Fitting a nanobody to a Clostridium TIGR04540 family protein

A site made largely of loops poses a mixed chemical problem: exposed backbone groups need hydrogen-bond partners, while nearby nonpolar side chains need cover from water. The target here, a TIGR04540 family protein from Clostridium, presented such a site, with charged residues set among aromatic ones. All structures and binding effects below were computed rather than measured, and could be mistaken.

Target sequence: MNNYILYPKSVVQLADEIKKLCDNYWQNNISADEVKKYIEIWARDTEFLFYNNEVKEESLNKSIKKIIGKKRINLIFTLLKK

Starting nanobody: QVQLVESGGGLVQAGGSLRLSCAASGSSSSFGPMGWYRQAPGKQRDFLAVIGSYGITEYADSVKGRFTISRDNAKNTAYLQMNSLKVEDTAVYYCAAQLRSKPFQYYWGQGTQVTVSS

Residues are numbered sequentially along each chain, without an antibody numbering scheme. Each step began from the best design so far.

Carrying phenylalanine in place of Val50 and valine in place of Ser53, both in CDR2, the nanobody was predicted to bind more strongly. Phe50 offered a larger surface to target Tyr7, which valine had also touched. Val53 traded serine's side-chain hydrogen bond to target Asp45 for packing, while keeping the backbone bond. Binder Glu58 also gained contact with target Tyr7, and binder Arg100 bonded to the target's Asp45 backbone. Better packing may explain the gain, though neither swap was isolated. Both were kept.

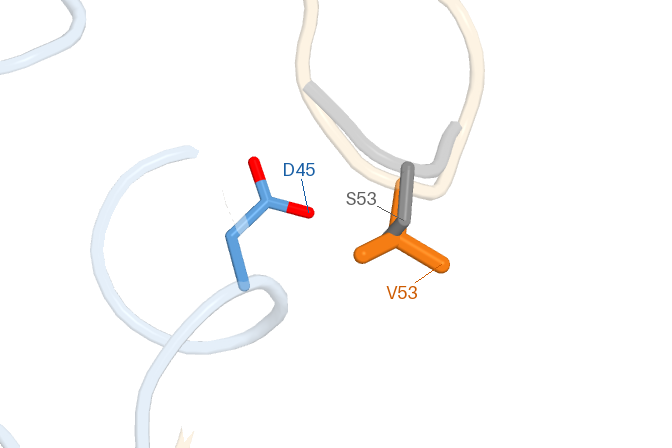
Valine in place of Ser53 beside target Asp45, with the old side chain gray, the new one orange and the target blue. Here and below, any dashes link polar atoms that lie close in one sampled model; the text follows the consensus of the predictions, so the two can differ.

Next came lysine in place of Gly52, arginine in place of Ser101 and glutamine in place of Pro103. The prediction was greatly reduced binding, and the swaps were dropped. In CDR2, Gly52 had made a backbone hydrogen bond to target Tyr7. In CDR3, Ser101 had grazed target Glu47, and Pro103 had rested on target Thr46 and Phe48. The variant could not be placed reliably, leaving its contacts unknown.

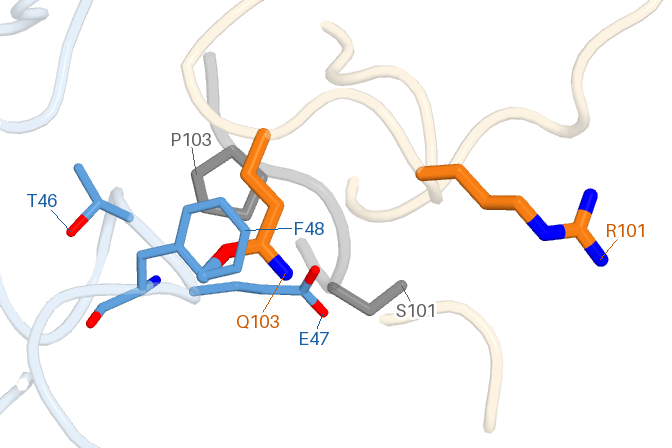
Glutamine in place of Pro103 and arginine in place of Ser101, with target Thr46, Glu47 and Phe48.

Arginine in place of Tyr54 and glycine in place of Ile56 seemed highly unfavorable to modelled binding and were discarded. The original CDR2 side chains had lain against target Arg44 and Ile41, respectively. No dependable complex emerged, plausibly because one swap brought positive charges together and the other removed a hydrophobic contact.

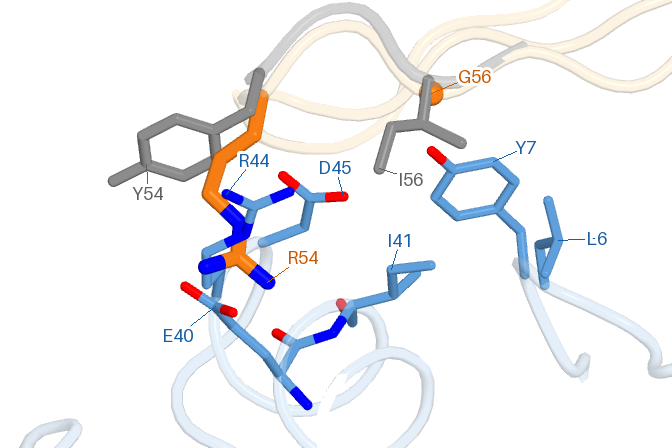
Glycine in place of Ile56 and arginine in place of Tyr54, overlaid on the earlier pose near target Tyr7, Ile41 and Arg44.

Adding tyrosine in place of Pro33 and leucine in place of Gly52 was expected to make binding much weaker, and neither was kept. Pro33, in CDR1, had nestled against target Tyr7 and Asp45. The new arrangement was uncertain, but either larger side chain could have crowded the approach to that tyrosine.

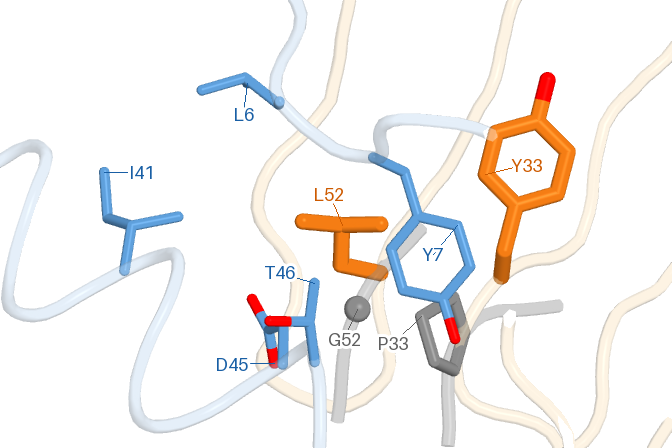
Tyrosine in place of Pro33 and leucine in place of Gly52, near target Tyr7, Ile41 and Asp45.

Arginine in place of Pro33, leucine in place of Gly52 and proline in place of Arg100 sharply weakened predicted binding and were rejected. Arg100, in CDR3, had hydrogen-bonded to target Asn53 and the backbones of target Arg44, Asp45 and Glu47. Proline cannot donate hydrogen bonds, although without a settled structure its effect could not be separated from the others.

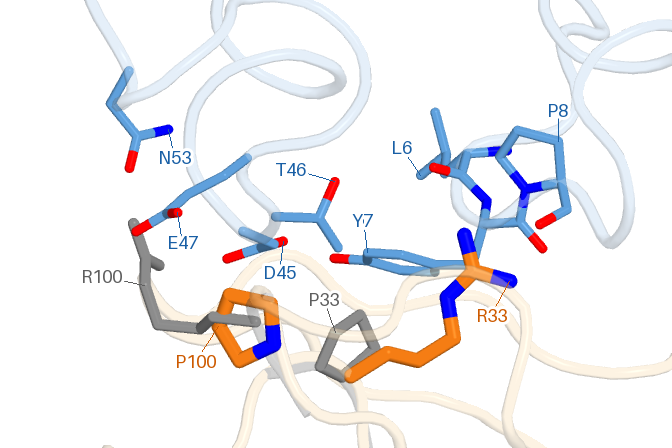
Proline in place of Arg100 and arginine in place of Pro33, overlaid on the earlier pose near target Tyr7, Asp45 and Glu47.

With threonine in place of Ser101, the nanobody was predicted to bind about as well as before. Both residues only brushed target Glu47, so the added methyl group apparently found little to cover. Serine stayed.

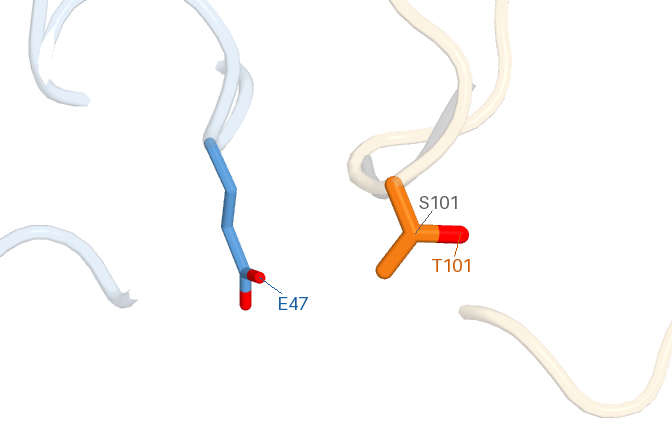
Threonine in place of Ser101 beside target Glu47.

The next step examined alanine in place of Thr57, and the prediction was little change. Either CDR2 residue lay at the fringe of target Leu6, and a lost contact between binder Pro103 and target Thr46 seemed to cost little. The swap was not adopted.

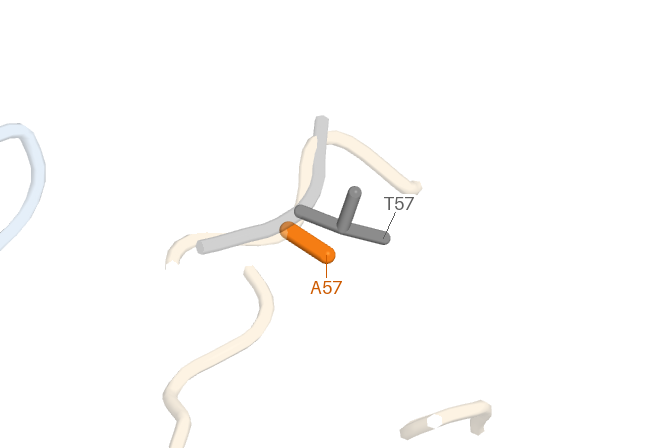
Alanine in place of Thr57, with no target residue near enough to draw.

Aspartate in place of Gly52 and serine in place of Thr57 appeared very unfavorable to computed binding and were set aside. No clear binding geometry remained. Since position 57 had tolerated alanine, suspicion fell on position 52, where any side chain might obstruct the backbone's approach to target Tyr7.

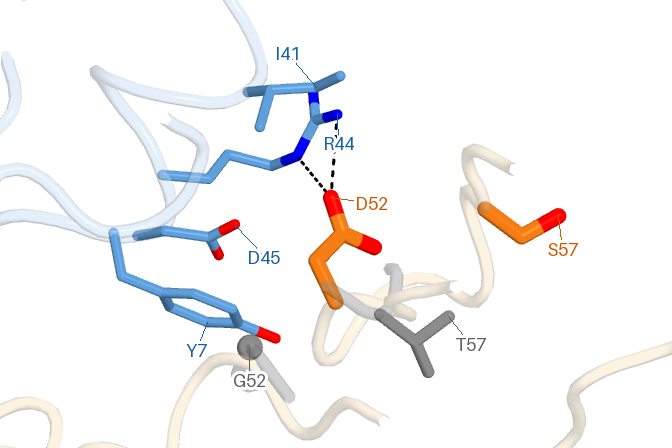
Aspartate in place of Gly52 and serine in place of Thr57, with target Tyr7, Ile41, Arg44 and Asp45.

Putting isoleucine in place of Pro33 was expected to loosen binding greatly, so proline stayed. This swap alone left the complex poorly defined. Hydrophobicity was evidently insufficient: proline's compact ring may have fitted against target Tyr7 and Asp45 while holding CDR1 in shape.

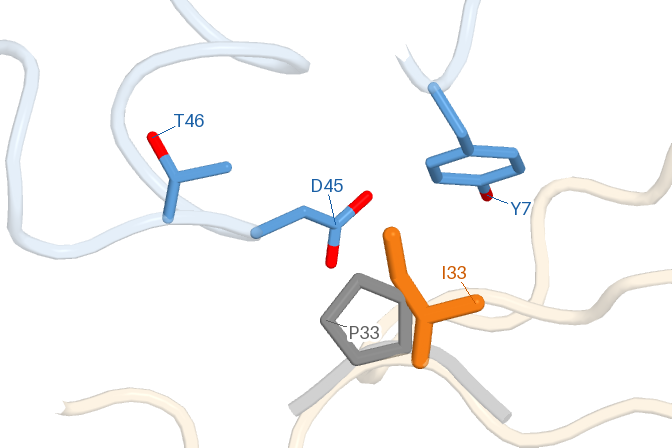
Isoleucine in place of Pro33, with target Tyr7, Asp45 and Thr46.

Leucine in place of Ile56, threonine in place of Ser101 and lysine in place of Gln105 improved predicted binding. Leu56 preserved the contact with target Ile41 and the backbone bond to target Tyr7, and also reached target Leu6. Binder Glu58 gained a bond to the target's Tyr7 backbone. Position 101 still only skimmed target Glu47, and neither residue at CDR3 position 105 made lasting contact. Leucine's different branching was thus a plausible but unproven cause. All three swaps were carried forward.

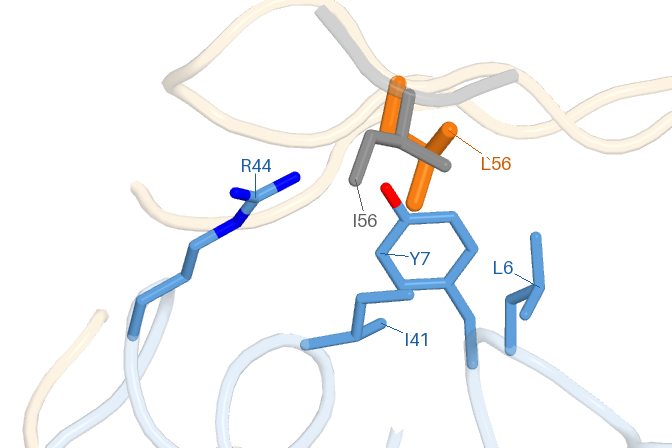
Leucine in place of Ile56, with target Leu6, Tyr7, Ile41 and Arg44.

Carrying serine in place of each of Pro33, Thr57 and Phe104, the nanobody was predicted to be a far weaker binder and was abandoned. It found no convincing orientation. Phe104, in CDR3, had covered target Pro8 through Val11, along with Leu14 and Phe48. Serine could hardly fill that space, although losing Pro33 might itself have sufficed.

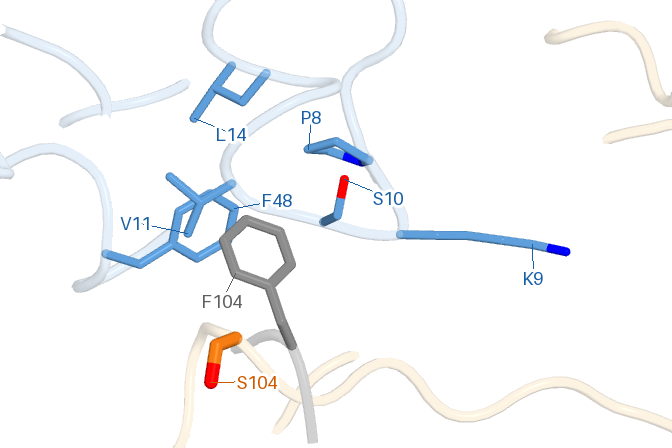
Serine in place of Phe104, with target Pro8 through Val11, Leu14 and Phe48.

For leucine in place of Pro33, tyrosine in place of Ile51 and methionine in place of Tyr106, the prediction was much poorer binding, and none was retained. Ile51, in CDR2, had scarcely met target Tyr7, while Tyr106, in CDR3, had lain along target Lys9. The new contacts were unresolved, and replacing Pro33 again obscured the other swaps' effects.

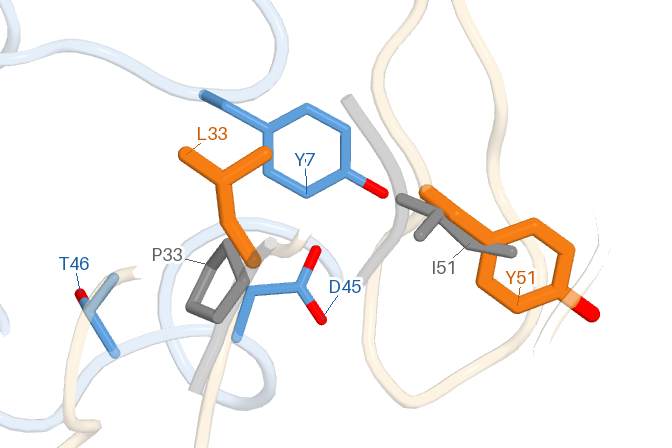
Leucine in place of Pro33 and tyrosine in place of Ile51, with target Tyr7, Asp45 and Thr46.

Leucine in place of Gly32 seemed severely unfavorable to modelled binding and was dropped. This CDR1 glycine had only glanced against target Asp45, so its contacts did not explain why a well-defined complex was lost. The loop may have needed glycine's small size or backbone freedom.

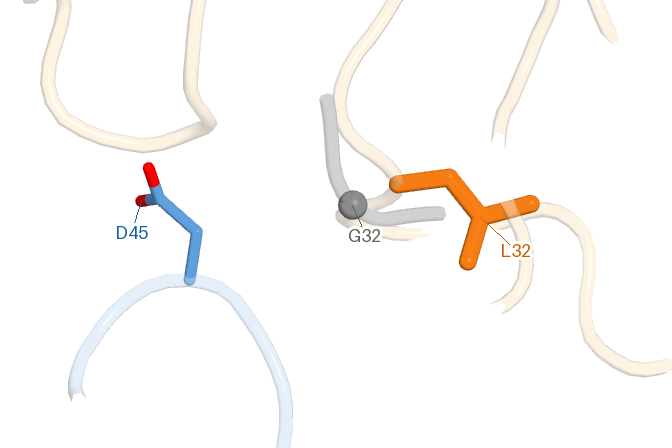
Leucine in place of Gly32, overlaid on the earlier pose beside target Asp45.

Introducing phenylalanine in place of Pro103 was expected to make binding much tighter, and the swap was kept. Yet the new ring hardly met target Phe48, against which proline had packed. Instead, binder Thr101 formed backbone-to-backbone hydrogen bonds with target Glu47 and Phe48, and binder Glu58 reached target Ile5. Binder Arg100 gave up its packing against target Asp45 and its bonds to target Glu47 and Asn53. The benefit probably came from CDR3 settling differently along the target backbone.

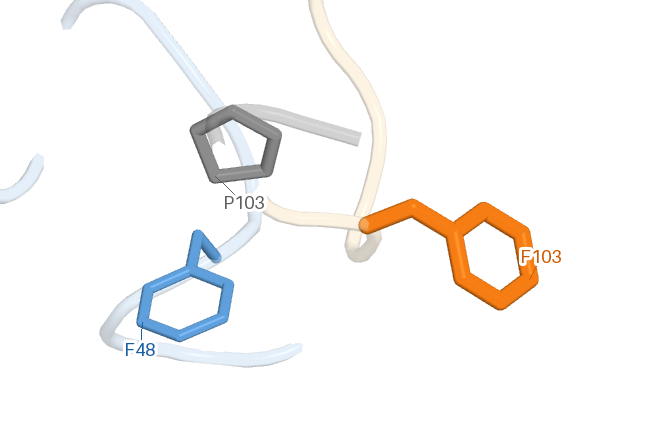
Phenylalanine in place of Pro103 beside target Phe48, with the old binder overlaid on the new pose.

Asparagine in place of Leu56, leucine in place of Phe103 and histidine in place of Tyr106 greatly weakened computed binding and were discarded. With no trustworthy structure, the cause stayed open. Polar asparagine may have suited target Leu6 and Ile41 poorly, leucine may have altered CDR3, and histidine may have missed the hydrogen bond that Tyr106 now made to the target's Pro8 backbone.

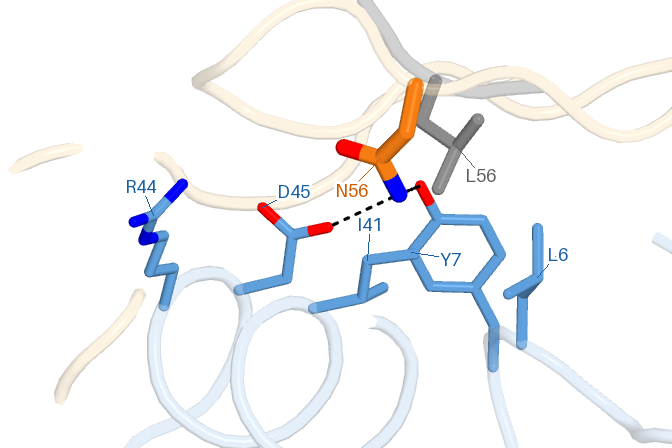
Asparagine in place of Leu56, near target Leu6, Tyr7 and Ile41.

With phenylalanine in place of Tyr106, the nanobody was predicted to bind more weakly, so tyrosine stayed. The ring still leaned on target Lys9, but the bond to the target's Pro8 backbone vanished with the hydroxyl. Binder Glu58 also lost contact with target Ile5, and binder Thr101 lost its bond to target Phe48, suggesting that the hydroxyl helped seat the wider interface.

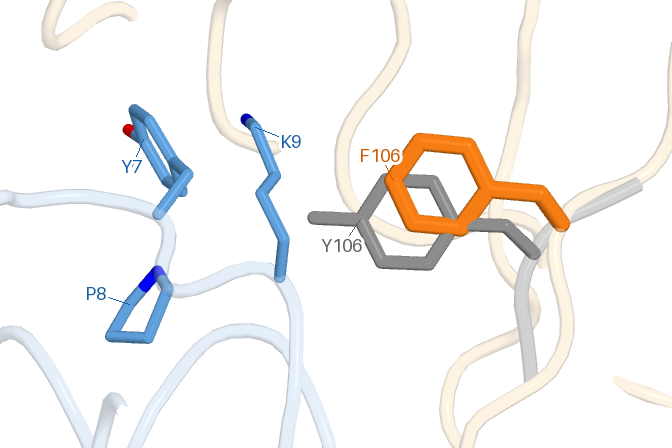
Phenylalanine in place of Tyr106, with target Tyr7, Pro8 and Lys9.

Another step combined valine in place of Phe50, serine in place of Arg100 and glutamine in place of Phe104. The prediction was a steep fall in binding, and the set was rejected. Its placement was unreliable, perhaps because the swaps removed aromatic cover from target Tyr7, Val11 and Phe48, along with arginine's reach to the backbones of target Arg44 and Asp45.

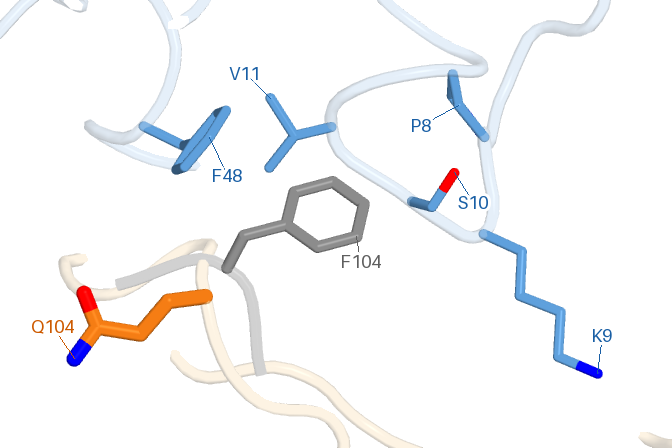
Glutamine in place of Phe104, overlaid on the earlier pose near target Pro8 through Val11 and Phe48.

Glutamate in place of Leu56, aspartate in place of Phe104 and tryptophan in place of Tyr106 appeared strongly unfavorable to predicted binding and were not kept. No credible complex was obtained. Carboxylates would probably be costly to bury against target Ile41 and Phe48, and tryptophan lacked the hydroxyl that had reached target Pro8.

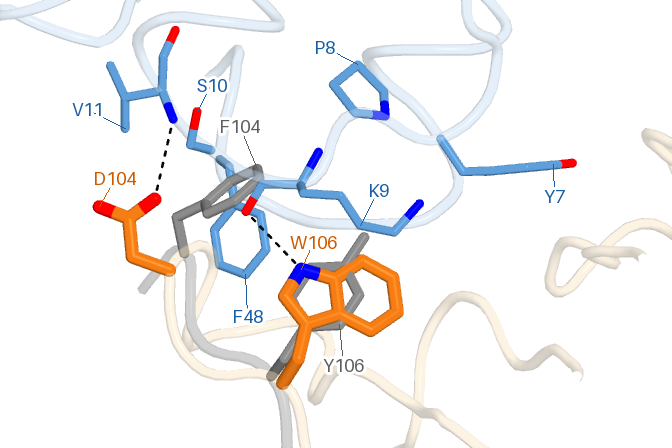
Tryptophan in place of Tyr106 and aspartate in place of Phe104, with target Tyr7 through Val11 and Phe48.

The best design overall carried Phe50, Val53, Leu56, Thr101, Phe103 and Lys105. It had a confidently modelled interface and was predicted to bind far better than the starting nanobody.

Final sequence: QVQLVESGGGLVQAGGSLRLSCAASGSSSSFGPMGWYRQAPGKQRDFLAFIGVYGLTEYADSVKGRFTISRDNAKNTAYLQMNSLKVEDTAVYYCAAQLRTKFFKYYWGQGTQVTVSS

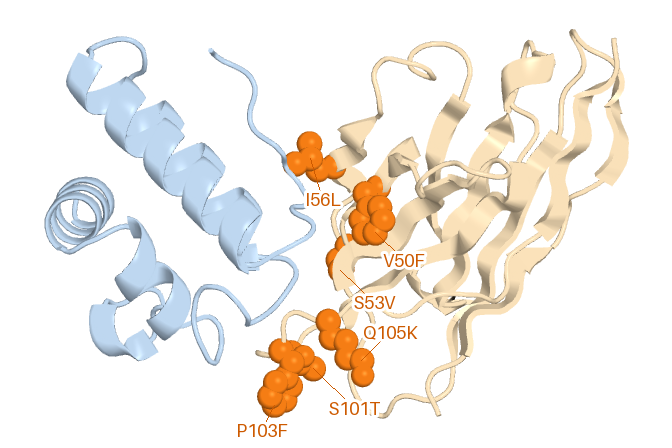
The final complex, with the target pale blue, the binder pale orange and side chains that differ from the start as orange spheres.

Against this target, the predictions favored nonpolar packing around hydrogen bonds to the backbone. Binder Pro33, Gly52 and aromatic Phe50 met target Tyr7, while aliphatic Leu56 covered target Leu6 and Ile41. Binder Val53 and Tyr54 rested on target Asp45 and Arg44, and binder Phe104 spanned target Lys9 through Val11 and Phe48. The target backbone found partners in binder Glu58, Arg100, the Thr101 backbone and the Tyr106 hydroxyl, with Phe103 apparently helping through loop shape.

Single swaps gave the firmest support for glycine at binder position 32, proline at 33, phenylalanine at 103 and tyrosine at 106. Combined swaps suggested, less certainly, avoiding a side chain at 52, the loss of arginine at 100, and small, polar or charged residues at 56 and 104.